Substitutions in a minibinder for the ATP synthase epsilon chain

The starting design is a helical minibinder of 90 residues, modelled against the ATP synthase epsilon chain from Eubacteriales. Every structure and every effect on binding described here is computed, not measured.

Target sequence: MNMAELKSNQFNLVIISPERKFYNAPVERVTFRTTEGDLGVLKGHIPLTVGLSSGHCKIQIDANTTHIGVIHGGFAEIQPDQVTILVDAAEWPDEIDVERAKRRMRKAEEIISSPTSGDLAIKRARYSMLKQMARIEVSSMKEGSSYRGEFLADEES

Starting design: SREEYLEELLRFIRSLSREEKSDFLRELRAARNITEFRIVAMEMLIIFASSLIEVDPSREEEKNEIIRAMQRVLASKDIEDMREIIEALE

A model of the two together, with the target as the first chain:
């Protein structure tokens, strides 16, 4: 469909990580995990700022198309016509190396259980464990796998 | 302002032990490029935000200040921005 304009039920979704602009396009809905629970956002949502928890991020482009990714710690700024998500990492399911995630979980467990670990090291290890758990969870999900256009379009090598 | 963002990060860093503070600064200085720097800085801000939220979940102004700091980190484009931030953290 050659549609030139934003539809009336869409808002702009921008997801930015240190590595790239993970998403930047109009969508009908975005659902993600916050520190207070899961949140779904539609066009016209009142302004809201929320902290993010590592977890799946469901991006509904239209009634028939949904992408799923994993996003990690950061914040979402919600406005009626735009949602901006700032995170320290974001991945599509096929970008997740599950064996590496499992290894990182084991390393984090070692740090947490060590009697010599400092407070910051433990906080960082707990955060790492949450990230790896979310990666493994999302790697087993199948929603939106048939539409990878944003990933392919943003991949410049 | 830039100083406001740095004051919140510095408050968090001052709450760390001497060794923990040194470890974070070492990682920031060891970053080979702006992407590695952004990754370390965002992790620091996320851990800082988590500590603030645990103490007082209703601190909306601090949330906004942390978001602005994250925006600045993610907008950083060159190594001079990296060095300026590191120097401010000591």
């Amino acid at each position: 469909m050659n549609m030139a304009e934003l539809k009336s039920n869409q808002f702009n979704l921008v997801i930015i990580s240190p590595e790239r602009k993970f998403y930047n396009a109009p969508v009908e809905r975005v659902t993600f995990r916050t520190t207070e629970g899961d949140l779904g956002v539609l066009k016209g949502h009142i302004p809201l700022t929320v902290g993010l928890s590592s977890g799946h991020c469901k991006i509904q482009i239209d009634a028939n198309t949904t992408h799923i990714g994993v996003i990690h710690g950061g914040f979402a700024e919600i406005q009626p016509d735009q949602v901006t998500i700032l995170v320290d990492a974001a991945e599509w399911p096929d970008e997740i190396d599950v064996e590496r995630a499992k290894r990182r979980m084991r390393k984090a467990e070692e740090i947490i259980s060590s009697p010599t670990s400092g407070d910051l090291a433990i906080k960082r290890a707990r955060y790492s464990m949450l990230k790896q758990m979310a990666r493994i969870e999302v790697s087993s999900m199948k929603e939106g796998s048939s539409y990878r256009g944003e990933f392919l379009a943003d991949e410049e090598s | 302002s830039r100083e406001e963002y740095l004051e919140e990060l510095l408050r968090f860093i001052r709450s760390l032990s001497r060794e923990e503070k040194s470890d974070f600064l070492r990682e920031l200085r060891a970053a080979r490029n702006i992407t590695e720097f952004r990754i370390v800085a965002m992790e620091m801000l996320i851990i800082f935000a988590s500590s603030l939220i645990e103490v007082d979940p209703s601190r909306e102004e601090e949330k906004n200040e942390i978001i602005r700091a994250m925006q600045r980190v993610l907008a950083s484009k060159d190594i001079e921005d990296m060095r300026e931030i590191i120097e401010a953290l000591e």

The binder's helix 4 lies across the target's strands, covering Ile16, Thr49, Phe75, Glu77 and Leu86. Helix 3 runs from the target's Pro18 loop, past Gly73 and Gly74, to a target helix bearing Leu120, Lys123, Arg124 and Tyr127. Helix 2 also meets that helix, and the binder's Glu27 and Glu43 form salt bridges with its Arg124. All substitutions are in the binder, and each mutant is made from, and compared with, the best design so far.

1. Ile67 to Met and Leu74 to Trp, both in helix 4. Ile67 rests on the target's Thr49, Phe75 and Glu77, and Leu74 on its Ile16, Ser17, Pro18 and Leu86. Under these substitutions, predicted affinity moves sharply downward. Met67 lies against the target's Val50 and Gly51 instead, Trp74 keeps only Ile16 and Leu86, and the binder's Arg38 loses its hydrogen bond to the Pro18 backbone. The longer or bulkier side chains probably fit less well, though either could be responsible. The starting design stays.

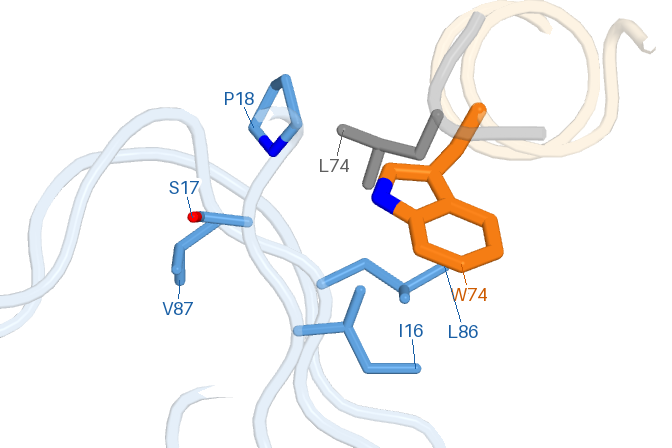
Leu74 to Trp near the target's Ile16, Pro18 and Leu86, with the old side chain gray, the new one orange and target residues blue. Here and below, any dashes link polar atoms that lie close in one sampled model; only those that persist from model to model count as bonds in the text.

2. Leu52 to Lys in helix 3 and Asn64 to Pro in helix 4. Neither original residue keeps in contact with the target. The modelled complex is likely tighter than with the starting design. The new residues make no lasting contact either, while the binder's Met44 reaches the target's Leu120 and its Phe24 leaves Leu120 and Arg124. The contacts do not explain the gain, which may be an indirect effect on how the helices sit. Both substitutions are carried forward.

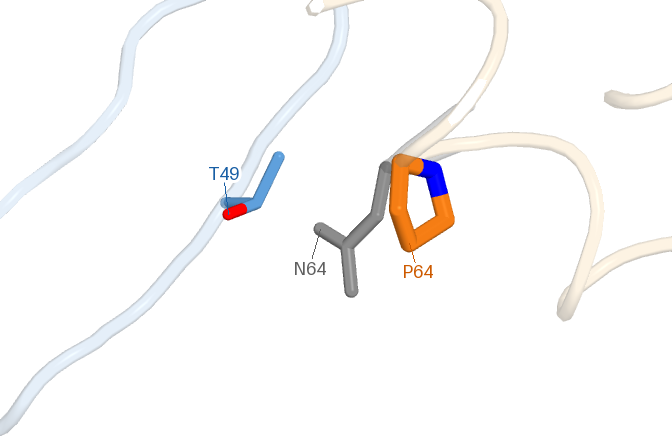
Asn64 to Pro, shown with the target's Thr49.

3. Glu19 to Asp in helix 2 and Glu43 to Arg in helix 3. The binder's Glu19 has no regular partner, whereas Glu43 pairs with the target's Arg124 and leans on Tyr127. What follows for predicted binding is severe impairment. The mutant cannot be placed reliably, so its contacts are unknown. Putting a positive charge opposite Arg124 is a plausible cause, although Asp19 may contribute. Neither is kept.

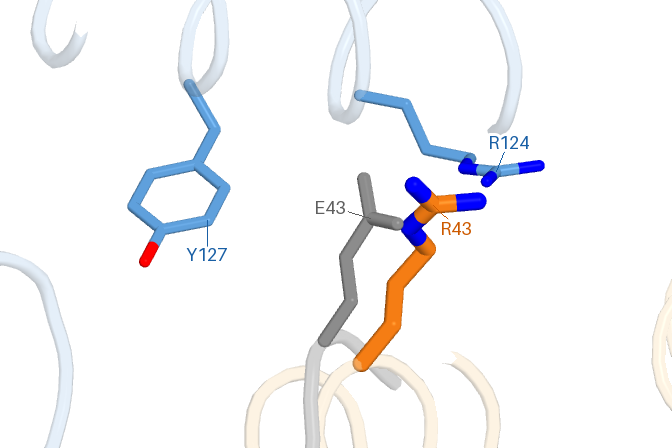
Glu43 to Arg, laid onto the earlier design's pose beside the target's Arg124 and Tyr127.

4. Asp23 to Gly in helix 2 and Gln71 to Leu in helix 4. Asp23 lies against the target's Leu120, and Gln71 hydrogen-bonds to its Glu77 while resting on Leu86. The computed outcome is a strongly destabilized complex. Gly23 only grazes Leu120, and Leu71 keeps Leu86 but has no polar group for Glu77. The lost hydrogen bond and glycine's weak helix preference could both matter. The pair is dropped.

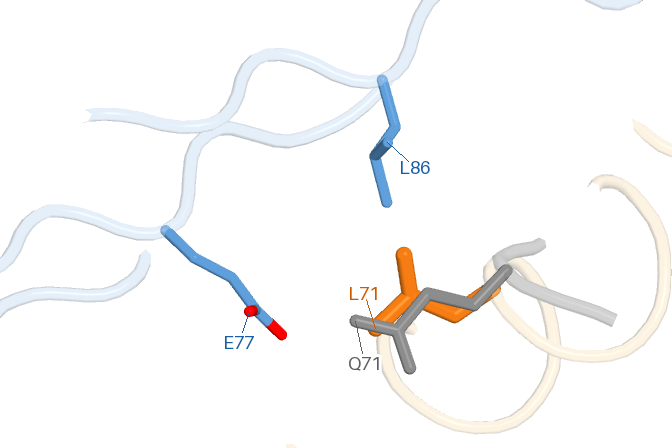
Gln71 to Leu beside the target's Glu77 and Leu86.

5. Arg38 to Gln and Ile46 to Ala, both in helix 3. Arg38 touches the target's Pro18 and hydrogen-bonds to its backbone, while Ile46 covers the target's Gly73, Gly74, Asp88 and Tyr127. All told, this mutant is predicted to bind much more weakly. Gln38 touches Pro18 without the hydrogen bond, and Ala46 gives up Gly74 and Asp88. Glycines leave room that a large nonpolar side chain can fill, so alanine probably leaves a gap, but the two effects cannot be separated. Neither is kept.

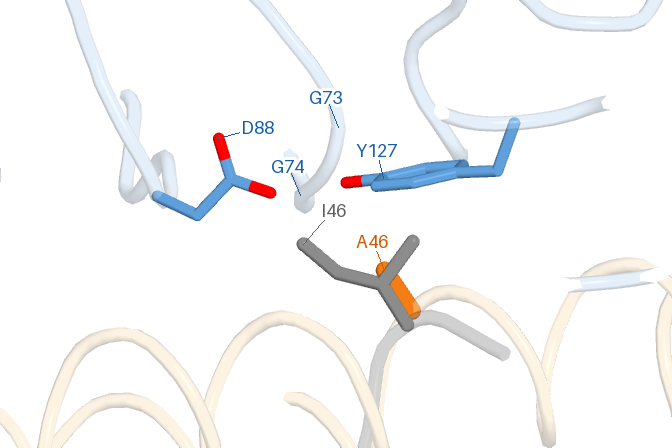
Ile46 to Ala among the target's Gly73, Gly74, Asp88 and Tyr127.

6. Arg38 to Leu and Gln71 to Tyr. The original residues hydrogen-bond to the target's Pro18 backbone and Glu77, respectively. Under this pair, expected affinity falls steeply. Leu38 rests on Pro18 and Tyr71 on the target's Phe75 and Leu86, but both hydrogen bonds are gone. The binder shifts, and its Glu43 loses the target's Arg124 and sits near the like-charged Asp88. Nonpolar contact seems a poor trade for these polar links. The best design so far stands.

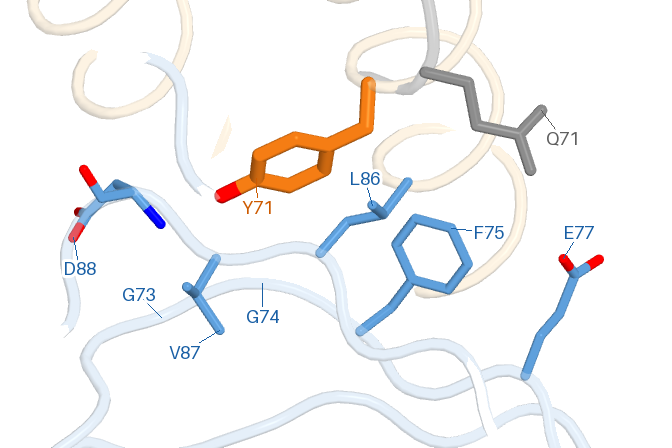
Gln71 to Tyr near the target's Phe75, Glu77 and Leu86.

7. Asp23 to Met and Arg38 to Lys. Asp23 meets the target's Leu120, and Arg38 holds the Pro18 backbone. The modelled complex is likely far looser than with the best design so far. Met23 still touches Leu120, but Lys38 hardly reaches Pro18, the binder moves, and its Met44 leaves Leu120. Like glutamine and leucine, lysine fails to make the hydrogen bond, suggesting that arginine's reach and guanidinium group matter beyond its charge. Both substitutions are discarded.

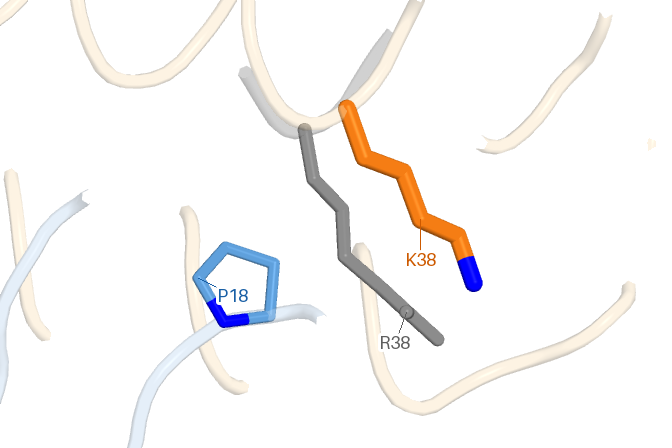
Arg38 to Lys beside the target's Pro18.

8. Glu19 to Leu in helix 2 and Ser51 to Gly in helix 3. The binder's Glu19 stays clear of the target, and Ser51 only brushes the target's Lys123. What follows in the prediction is a large impairment of binding. Neither new residue holds a contact, and the binder's Phe24 replaces Met44 against the target's Leu120. These small changes hardly explain the loss; glycine may weaken helix 3. Neither is kept.

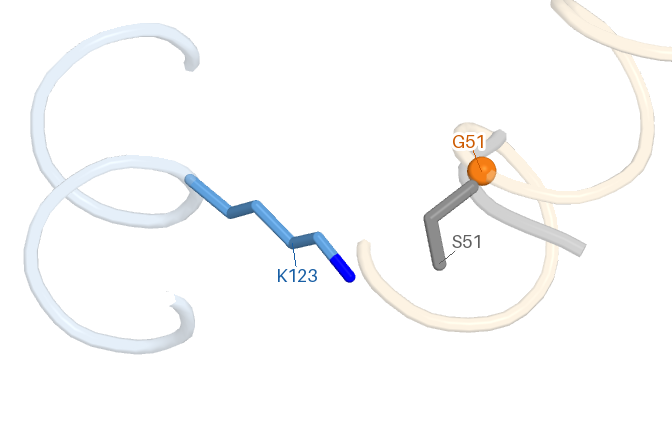
Ser51 to Gly near the target's Lys123.

9. Gln71 to Lys in helix 4 and Arg83 to Gln in helix 5. Gln71 meets the target's Glu77 and Leu86, while Arg83 has no steady partner. The predicted outcome is a stabilized complex. Lys71 forms a salt bridge with Glu77 and still lies on Leu86, and Gln83 stays away from the target. Lysine's nonpolar stem and charged tip suit these neighbors and offer the likelier explanation, though it is not tested alone. Both substitutions are carried forward.

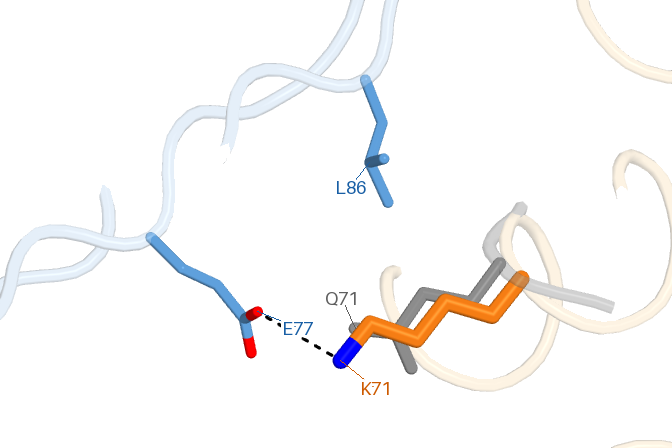
Gln71 to Lys beside the target's Glu77 and Leu86.

10. Asp23 to Ala in helix 2 and Met70 to Gln in helix 4. Asp23 rests on the target's Leu120 and Met70 on its Phe75. All told, the mutant is expected to bind far more weakly. Gln70 keeps Phe75, but Ala23 scarcely touches Leu120, and the binder's Met44 loses the target's Arg124. Alanine favors helices and methionine kept the Leu120 contact, so something particular to aspartate may be missing at position 23. The pair is dropped.

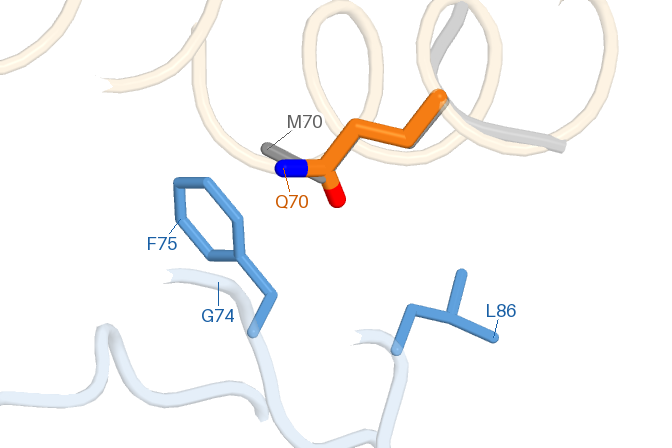
Met70 to Gln near the target's Gly74, Phe75 and Leu86.

11. Lys63 to Ile and Met70 to Gln, both in helix 4. Lys63 touches the target's Thr49 and Phe75 and hydrogen-bonds to the Thr49 backbone; Met70 touches Phe75. Under these substitutions, predicted affinity moves upward. Ile63 gives up the hydrogen bond but covers Thr49, Val50 and Phe75. Gln70 now also reaches the target's Leu86 and hydrogen-bonds to its backbone. The binder's Ala49 and Ile53 close in on Phe75, while its Met42 leaves the target's Val87 and Asp88. Fuller burial of Phe75 and the new hydrogen bond probably both help. Gln70 is evidently tolerated here, which points toward Ala23 in the previous loss. Both substitutions are carried forward.

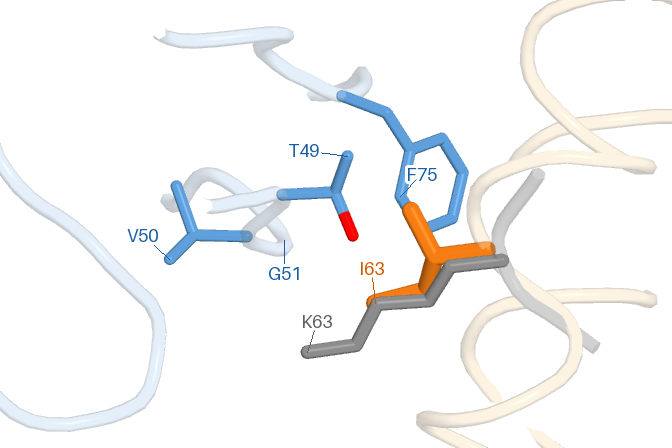
Lys63 to Ile beside the target's Thr49, Val50 and Phe75.

12. Asp23 to Glu in helix 2 and Pro64 to Asn in helix 4. Asp23 lies on the target's Leu120, and Pro64, which reverts to the starting residue, just skims its Thr49. The complex is predicted to be much looser than with the best design so far. No dependable binding position emerges, so contacts offer no explanation. The result fits a preference for both Asp23 and Pro64 without distinguishing them. Neither substitution is kept.

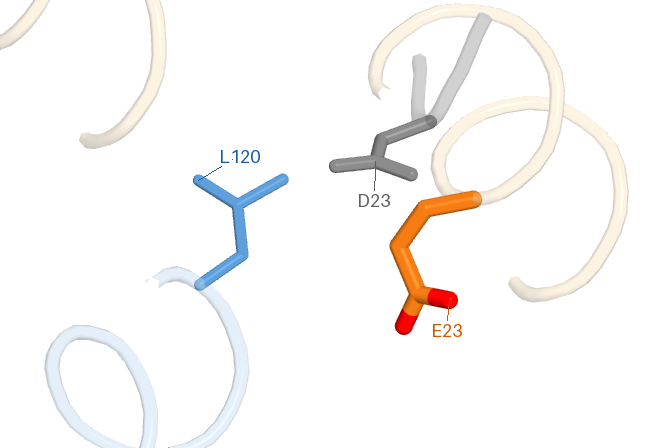
Asp23 to Glu beside the target's Leu120.

13. Met44 to Ala in helix 3 and Lys71 to Asn in helix 4. Met44 lies against the target's Leu120 and Arg124, and Lys71 spans its Glu77 and Leu86. What follows for computed binding is heavy impairment, and the mutant's placement is too uncertain to assign contacts. Both side chains are shorter, and asparagine cannot form a salt bridge, so the hold on the target's helix and strands may weaken together. The best design so far stands.

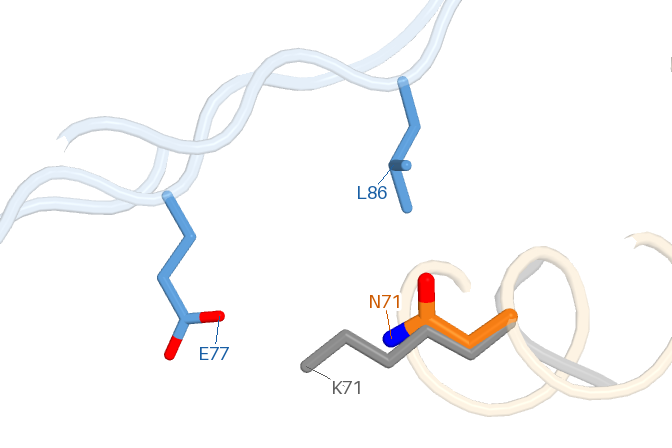
Lys71 to Asn beside the target's Glu77 and Leu86.

14. Glu60 to Arg and Ile63 to Ala, both in helix 4. Glu60 sits near the target's like-charged Glu36, and Ile63 covers its Thr49, Val50 and Phe75. The modelled outcome is a destabilized complex, though less drastically than in the other losses. Arg60 forms a salt bridge with Glu36, but Ala63 retains only Phe75. The lost nonpolar contact may outweigh the improved charge pairing; Arg60 alone is untested. Neither is kept.

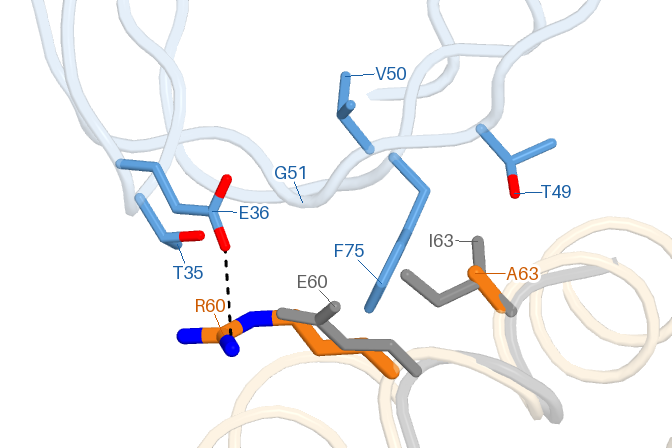
Ile63 to Ala and Glu60 to Arg near the target's Glu36, Thr49, Val50 and Phe75.

15. Ala49 to Asn in helix 3 and Ile63 to Val in helix 4. Both original residues touch the target's Phe75, and Ile63 also meets its Thr49 and Val50. All told, this mutant is predicted to bind much more weakly. Asn49 makes only glancing contact with Phe75, and Val63 no longer reaches Val50. The binder's Ile53 also leaves Phe75, and Gln70 loses its hydrogen bond to the target's Leu86. A polar residue beside the ring and a shorter one at position 63 probably loosen this cluster. Both are discarded.

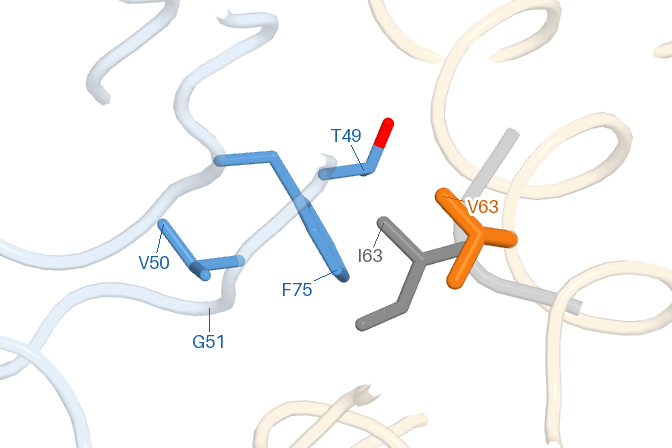
Ile63 to Val beside the target's Thr49, Val50 and Phe75.

The best design overall is mutant 11, predicted to bind far better than the start. Its interface is modelled with confidence, and it carries Lys52, Ile63, Pro64, Gln70, Lys71 and Gln83.

Final design: SREEYLEELLRFIRSLSREEKSDFLRELRAARNITEFRIVAMEMLIIFASSKIEVDPSREEEIPEIIRAQKRVLASKDIEDMQEIIEALE

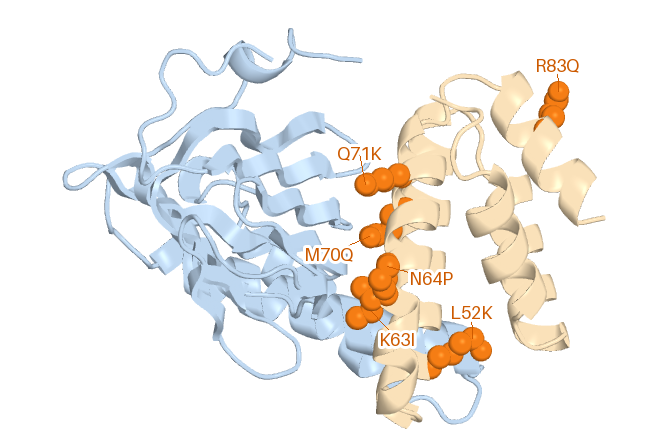
The whole final complex, with the target pale blue, the binder pale orange and side chains that differ from the start as orange spheres.

Because substitutions come in pairs, preferences at single positions remain inferences. On the target's strands, the predictions favor a nonpolar cluster around Phe75, built from the binder's Ala49, Ile53, Ile63, Ile66 and Ile67, with Leu74 over the target's Ile16 and Leu86 and Ile46 over its Gly73 and Gly74. They favor polar groups with specific partners: the binder's Arg38 for the Pro18 backbone, Gln70 for the Leu86 backbone and Lys71 for Glu77. At the target's helix, they favor acidic Glu27 and Glu43 opposite Arg124, with Met44 and Asp23 against Leu120. The binder's Lys52 and Pro64 are favored together for reasons the contacts do not show. The predictions argue against smaller side chains at binder positions 44, 46 and 63, tryptophan at 74, a positive charge at 43, glycine within the helices, replacing Asp23 or Arg38, and any residue at 71 that cannot pair with the target's Glu77.